# Side-chain preferences of a minibinder against a Chloroflexota ferredoxin

A loop histidine is the most distinctive residue of this site on the ferredoxin component of the naphthalene 1,2-dioxygenase/salicylate 5-hydroxylase systems from Chloroflexota. It lies near a second histidine and a stretch rich in proline and valine.

Target sequence: MWVHVAALEEIPVGSAKVFLVEGRAIALTRVGDQVFAFGDICTHDGGPLAEGKLEGYVIQCPRHGARFDIRTGRVLRLPAVVPIPVYEVRVEGDQVWVNPEPKGGSSPGGGG

Starting design, a helical minibinder of 63 residues: EPPVDIEEMAEVVIEIMEYYGMPGEDFKEFLREASEEEIEEMKRAFRRLKRELRRIRRRLRHR

Backbone model:
């Protein structure tokens, strides 16, 4: 299922913008020619994540410095230990669509 | 609330990390380098982490 989110020009480079997608706060950003979508939630404290520093594919939580890979949701730096949700993105023409079913929600690594 | 036992916390965190495919050694390194503030934040999260571990363990038993 694909939900329309925004025009491509609304998606920033070098930072993330939060959109409400079926009641969920989902952050989108452009890296190169690709658009990435991740949940606006730090899994350490439950607070907003997207306003943190974004360098390449790494989003850093502004409160305690947890780091996550926006491509996979994996934790790259403590104190978080649980991955963030990440979402499939489709760009068709100049419009951006998101699948609200998280990619990492089906089978986290290591747990089976 | 009782004081958090650091060794108990480390065991919980490491088990969660390994379930999610992260090496438990990374937490040991974190503890060696962490500030007092960072340690206190982990302690505040400990109840949530114990609940997460219980969820993980239930998932593993039901397969």
């Amino acid at each position: 299922m694909w939900v329309h989110v925004a025009a491509l020009e609304e998606i920033p480079v070098g930072s993330a913008k939060v959109f409400l997608v079926e009641g969920r706060a989902i952050a989108l950003t452009r890296v190169g020619d690709q658009v990435f979508a991740f949940g606006d939630i730090c899994t350490h404290d439950g607070g907003p994540l997207a306003e943190g520093k974004l360098e390449g594919y790494v989003i850093q939580c502004p409160r305690h410095g947890a780091r996550f890979d926006i491509r996979t949701g994996r934790v790259l730096r403590l104190p978080a230990v649980v991955p963030i949700p990440v979402y499939e993105v489709r760009v068709e023409g100049d419009q951006v669509w998101v699948n609200p079913e998280p990619k990492g929600g089906s089978s986290p690594g290591g747990g089976g | 609330e009782p004081p958090v036992d650091i060794e108990e916390m480390a065991e919980v965190v490491i088990e969660i990390m390994e379930y999610y495919g992260m090496p438990g050694e990374d937490f040991k390194e974190f503890l060696r380098e962490a500030s007092e503030e960072e340690i206190e934040e982990m302690k505040r999260a400990f109840r949530r982490l114990k609940r997460e571990l219980r969820r993980i363990r239930r998932r593993l038993r039901h397969r």

All structures and outcomes here were predicted rather than measured, and real binding may differ. The starting design could not be placed on the target with confidence. Each trial was made from, and compared with, the best design so far, called the parent. Substitutions were always in the binder.

Trial 1. F to I at position 30 replaced an aromatic residue in helix 2 whose contacts were unknown, since the parent's placement was uncertain. The variant ranked worse and was dropped. It had no reliable placement either, so no contact explained the result.

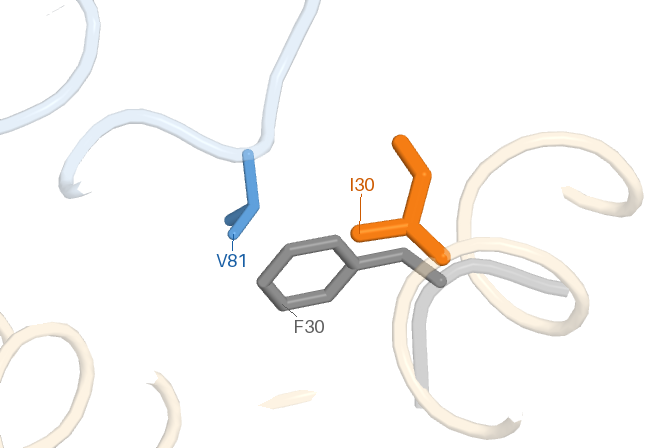
F to I at position 30 near target V81, with the old binder laid onto the new pose and the old side chain in gray, the new in orange and target residues in blue. The close-ups each come from a single predicted structure, whose polar contacts are dashed; the text follows the consensus of the predictions, so the two can differ.

Trial 2. G to D at position 21 put an acidic side chain on a loop residue with no assignable contacts. Predicted binding was stronger, and the variant became the parent. D21 only grazed target R74. A negative charge near that arginine may have helped, as may a less flexible loop, but so light a contact could not settle the cause.

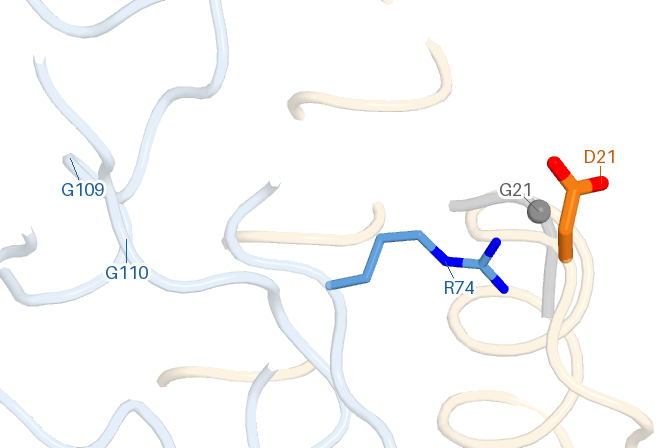
G to D at position 21, with target R74, G109 and G110.

Trial 3. E to L at position 41 changed a helix 3 residue that rested against target H64. The modelled interface deteriorated, and E41 was retained. The binder no longer had a dependable placement, possibly because a purely nonpolar side chain was a poor neighbor for the polar histidine ring.

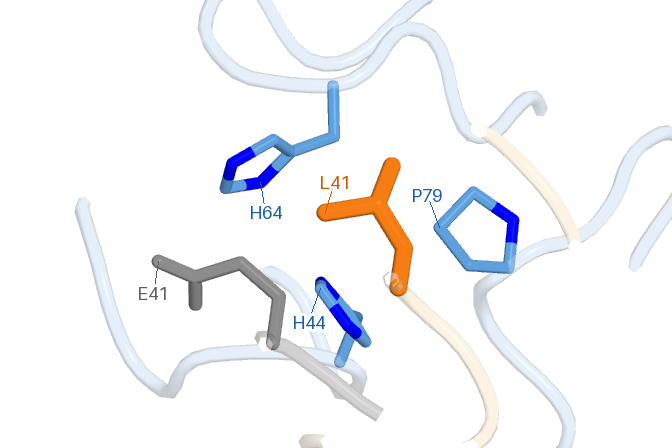
E to L at position 41, with target H44, H64 and P79.

Trial 4. A to E at position 10 came with R to Y at position 48. A10, in helix 1, had no consistent target contact, while R48, in helix 3, hydrogen-bonded to the backbone of target H44 and lay against target D45. The pair ranked worse and was discarded. The variant's contacts were uncertain. Losing a positive hydrogen-bond donor beside an aspartate was a plausible cause, although neither substitution was tested alone.

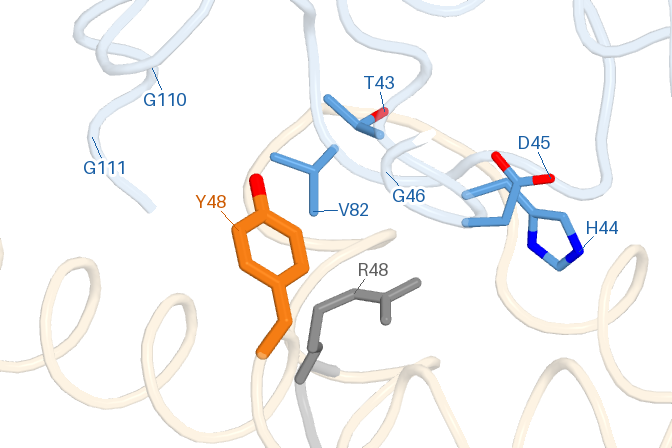
R to Y at position 48, with target residues including H44, D45, G46 and V82.

Trial 5. M to E at position 22 altered a loop residue that leaned on V75, in a strand of the target. Predicted binding was far weaker, so M22 stayed. No trustworthy arrangement of the complex emerged. A carboxylate is costly to remove from water, which probably made it a poor replacement for methionine against valine.

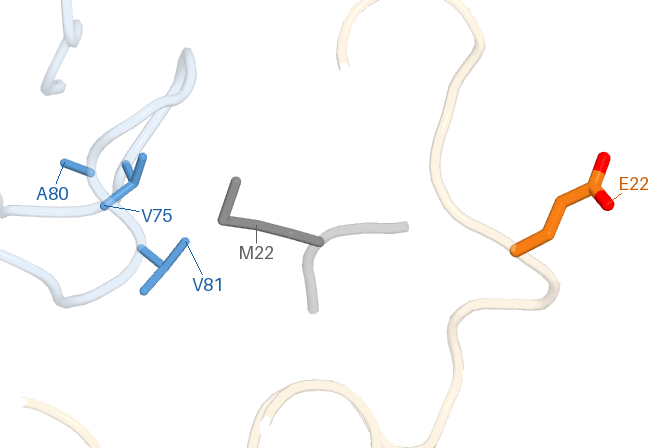
M to E at position 22, laid onto the parent's pose, with target V75, A80 and V81.

Trial 6. R to E at position 55 reversed the charge of a helix 3 residue that brushed S107, G109 and G110 in the target's tail. This variant ranked far worse and was set aside. Its position on the target became uncertain. The faint original contacts did not account for so large an effect, though longer-range electrostatics may have contributed.

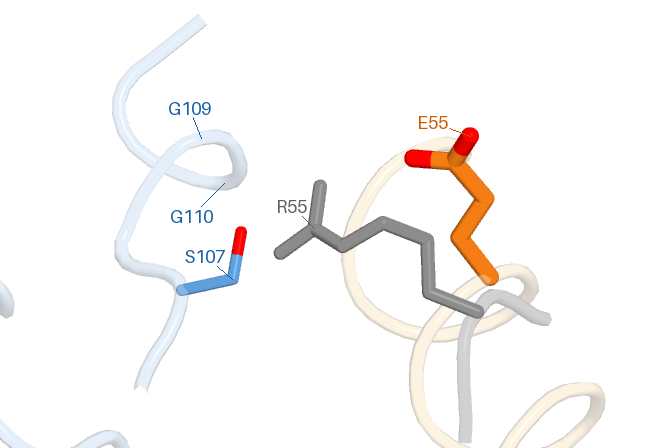
R to E at position 55, laid onto the parent's pose, with target S107, G109 and G110.

Trial 7. E to S at position 41 and R to Q at position 44 were made together in helix 3. Binder E41 had lain against target H64, and binder R44 had no lasting target contact. The modelled interface improved, and both substitutions were carried forward. S41 hydrogen-bonded to target H44 and fitted against both target histidines, H44 and H64, while Q44 found no regular partner. A small hydroxyl group appeared to suit this spot, but the gain could not be assigned to either substitution alone.

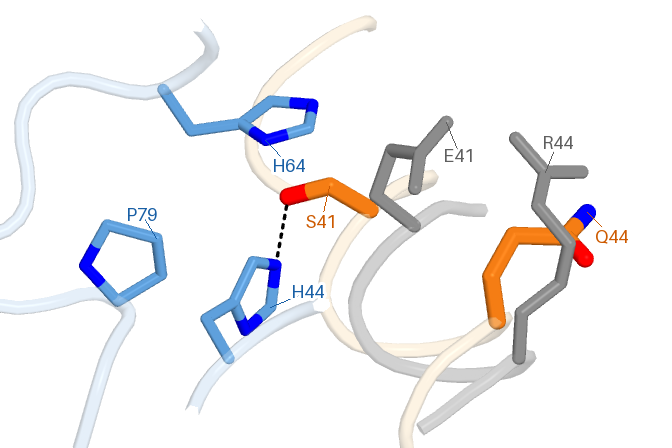
E to S at position 41 and R to Q at position 44, with target H44, H64 and P79.

Trial 8. M to F at position 42 introduced a ring where helix 3 met target P79. The ranking was essentially unchanged, and the parent kept M42. F42 contacted target H44 as well as P79. The ring apparently served as well as methionine, with no net benefit from the added contact.

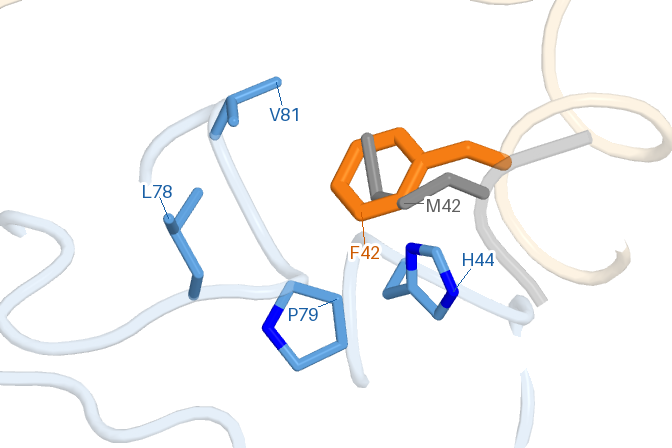
M to F at position 42, with target H44, L78, P79 and V81.

Trial 9. M to L at position 42 put a branched side chain at the same contact with target P79. The substitution was predicted to destabilize the complex greatly and was not kept. L42 only skimmed target H44, P79 and V81, and the binder shifted. Binder V13 met target V81, but M17 left target L78 and S41 lost its packing against target H64. Leucine probably lacked the reach of methionine or phenylalanine, despite being similarly hydrophobic.

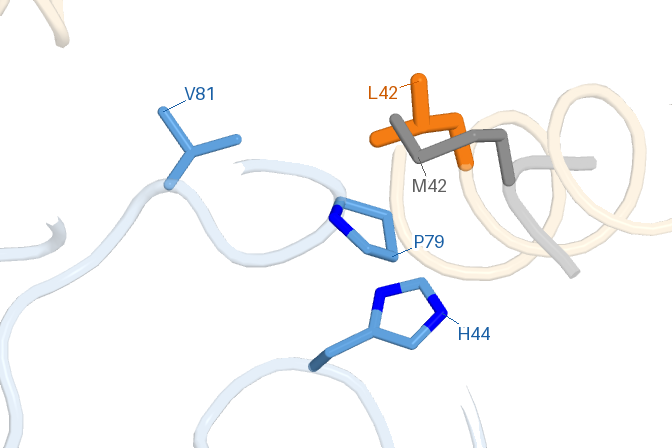
M to L at position 42, with target H44, P79 and V81.

Trial 10. M to F at position 17 changed a helix 1 residue that spanned target L78 and V81. Predicted binding was much weaker, and M17 remained. F17 kept only the V81 contact, and the binder moved so that its V13 and L49 also met that valine. The rigid ring may have been unable to follow a surface that flexible methionine fitted, and the new contacts did not compensate.

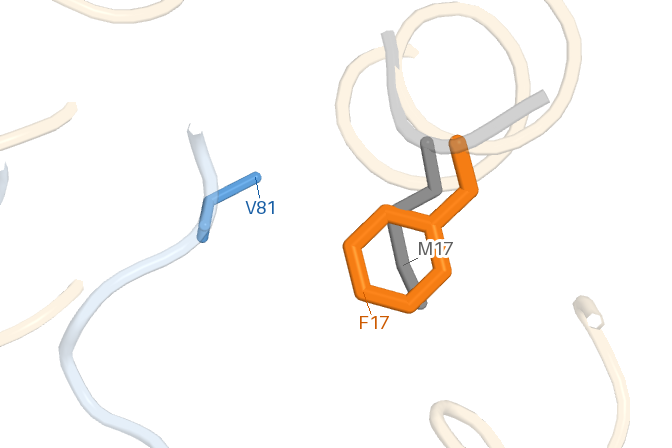
M to F at position 17, with target V81 and the old binder laid onto the new pose.

Trial 11. M to L at position 17 was combined with D to G at position 21. In the parent, M17 touched target L78 and V81, and the backbone of D21 hydrogen-bonded to target R74. The combination ranked far worse and was rejected. The binder could not be positioned reliably. Shorter reach at position 17, a looser loop or both could have been responsible; glycine had already ranked below aspartate in trial 2.

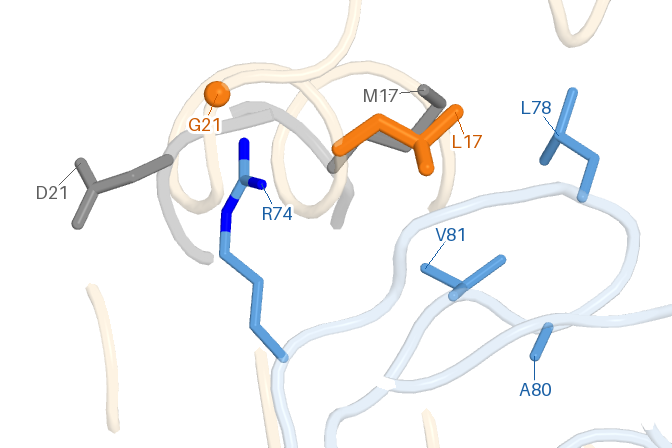
M to L at position 17 and D to G at position 21, with target R74, L78, A80 and V81.

Trial 12. I to Y at position 16 enlarged a helix 1 residue seated on target V81. The modelled interface deteriorated sharply, so I16 was kept. No well-defined placement remained. Tyrosine's long ring and polar tip probably fitted poorly where a compact aliphatic group had met the valine.

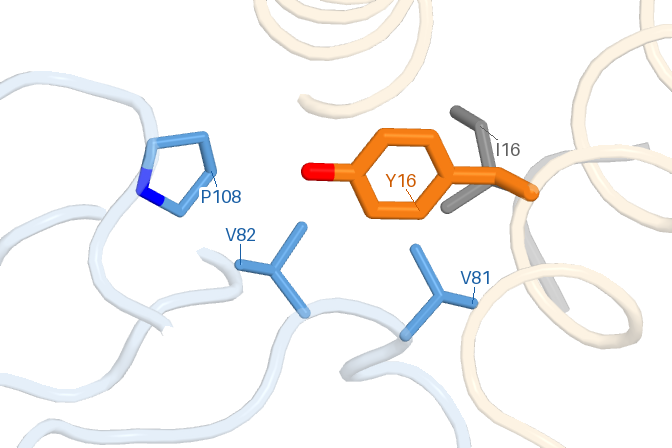
I to Y at position 16, with target V81, V82 and P108.

Trial 13. D to V at position 26 removed a charge from a helix 2 residue in marginal contact with target L78. Predicted binding was weaker, and the parent stood. V26 touched L78 just as lightly. Elsewhere, binder E38 gained a salt bridge to target R77, while M17 lost contact with target L78. The lost nonpolar packing may have outweighed the new ion pair.

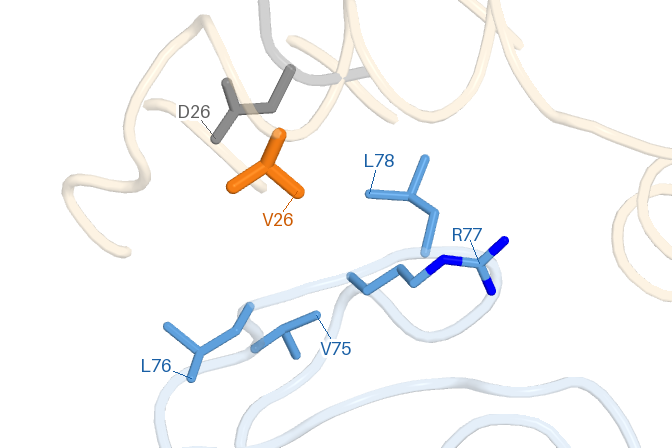
D to V at position 26, with target V75, L76, R77 and L78 and the old binder laid onto the new pose.

Trial 14. I to M at position 16 placed a longer, unbranched side chain at the contact with target V81. The variant ranked worse and was dropped. M16 still reached V81, but binder M17, R48 and E52 lost their packing against target V81, D45 and V82, respectively. Together with trial 12, this suggested that isoleucine's compact shape let the surrounding interface sit closely.

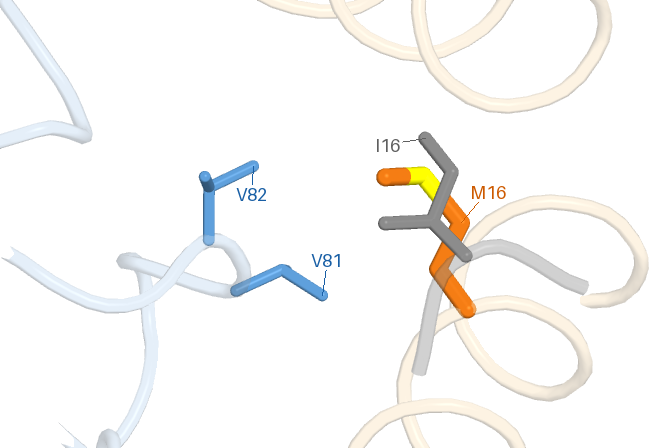
I to M at position 16, with target V81 and V82.

Trial 15. F to N at position 30 exchanged a ring that now lay against target L78 for a small amide. The change was predicted to destabilize the complex severely and was not adopted. The binder's placement became unreliable, probably because asparagine could not provide the nonpolar cover that the leucine had received from the ring.

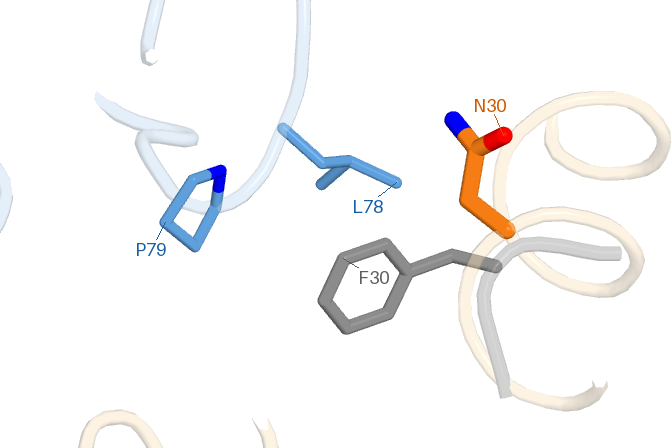
F to N at position 30, laid onto the parent's pose, with target L78 and P79.

Trial 16. F to W at position 30 put a larger ring system at the same contact with target L78. Predicted binding was stronger, and this variant became the parent. W30 kept that contact and extended to target P79. The broad indole likely covered more of the nonpolar loop, and a preference for a large aromatic face also fitted the poorer results with isoleucine and asparagine.

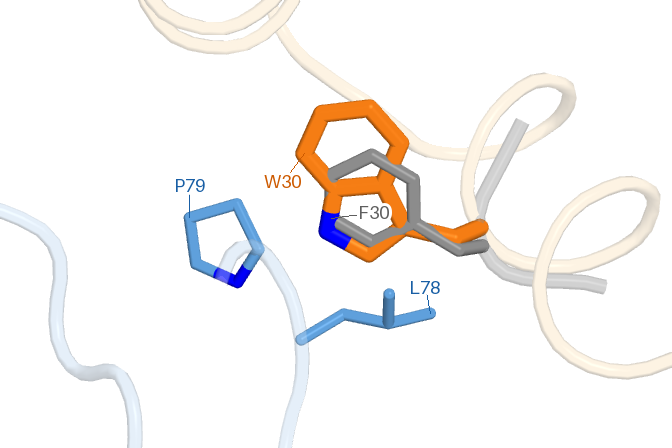
F to W at position 30, with target L78 and P79.

Trial 17. V replaced M at position 42, shortening a side chain that touched both target H44 and P79 in the new parent. The modelled interface deteriorated, and M42 was retained. V42 held on to H44 but lost P79. As with leucine, a shorter, branched side chain seemed unable to reach the proline well.

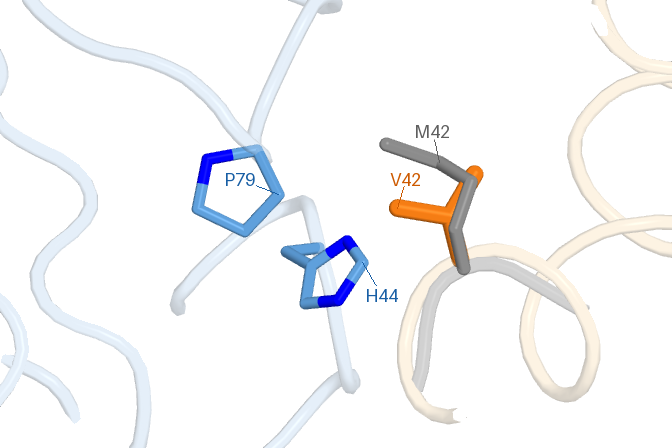
M to V at position 42, with target H44 and P79.

Trial 18. E to K at position 11 reversed a charge in helix 1, at a residue with no persistent target contact. Predicted binding was about the same, and the parent was unchanged. K11 did not engage the target either, which probably explained why either charge was tolerated.

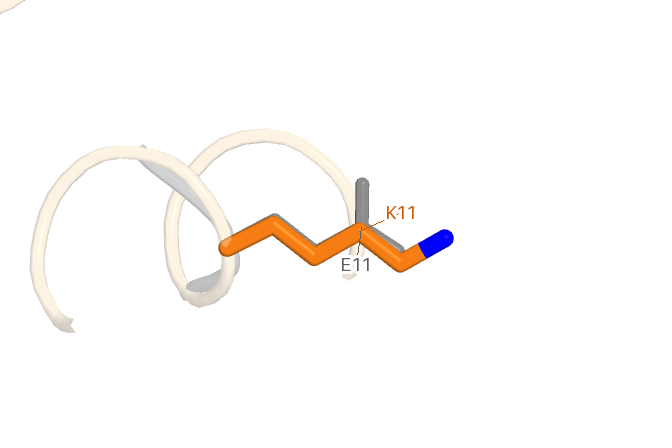
E to K at position 11, with no target residue close enough to be drawn.

Trial 19. S to N at position 41 replaced the serine that hydrogen-bonded to target H44 and nestled against target H64. The variant ranked far worse, so S41 stayed. N41 hydrogen-bonded to H64 instead, and binder R48 lost its packing against target D45. Polarity alone was evidently insufficient. Taken with glutamate and leucine, the result suggested that this position favored a very small side chain able to bond to H44.

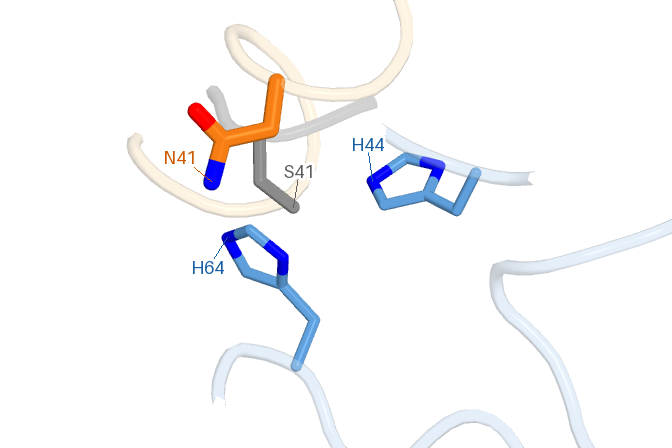
S to N at position 41, with target H44 and H64.

The best design was the one from trial 16. It carried G to D at position 21, F to W at position 30, E to S at position 41 and R to Q at position 44. It ranked far better than the start, and its interface was predicted with confidence.

Final sequence: EPPVDIEEMAEVVIEIMEYYDMPGEDFKEWLREASEEEIESMKQAFRRLKRELRRIRRRLRHR

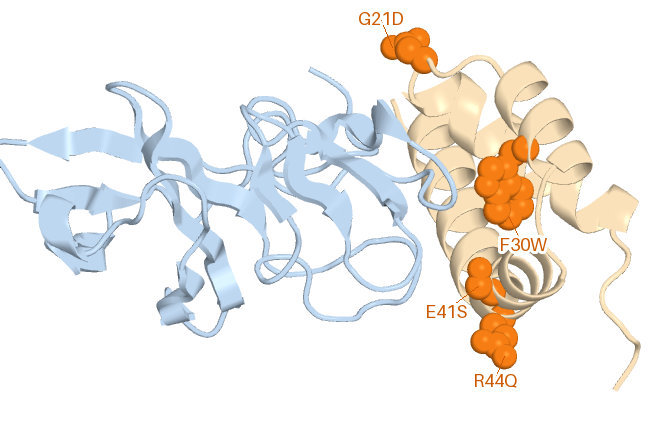
The whole final complex, with the target in pale blue, the binder in pale orange and side chains that differ from the start as orange spheres.

The predictions favored a binder that covered the target's nonpolar loop from L78 to P83 with closely fitting side chains. That meant compact I16 on target V81, flexible M17 across target L78 and V81, and a broad aromatic, W30, over target L78 and P79. Position 42 needed the reach of methionine or phenylalanine to meet target P79 and H44. Binder M22 covered target V75. Binder F27 on target L78, Y20 on target V82 and P83, and E52 on target V82 completed this surface, though these three were never varied.

On the polar side, the predictions favored small S41 beside target H44 and H64, and R48 against the target's H44 backbone and D45, although R48 was only changed as part of a pair. They also preferred aspartate to glycine at binder position 21, near target R74. They disfavored negative charge at binder positions 22 and 55, smaller side chains at 30, branched aliphatics at 42, longer side chains at 16 and 41, phenylalanine at 17 and valine at 26. Across the nonpolar contacts, shape and reach appeared to matter as much as hydrophobicity.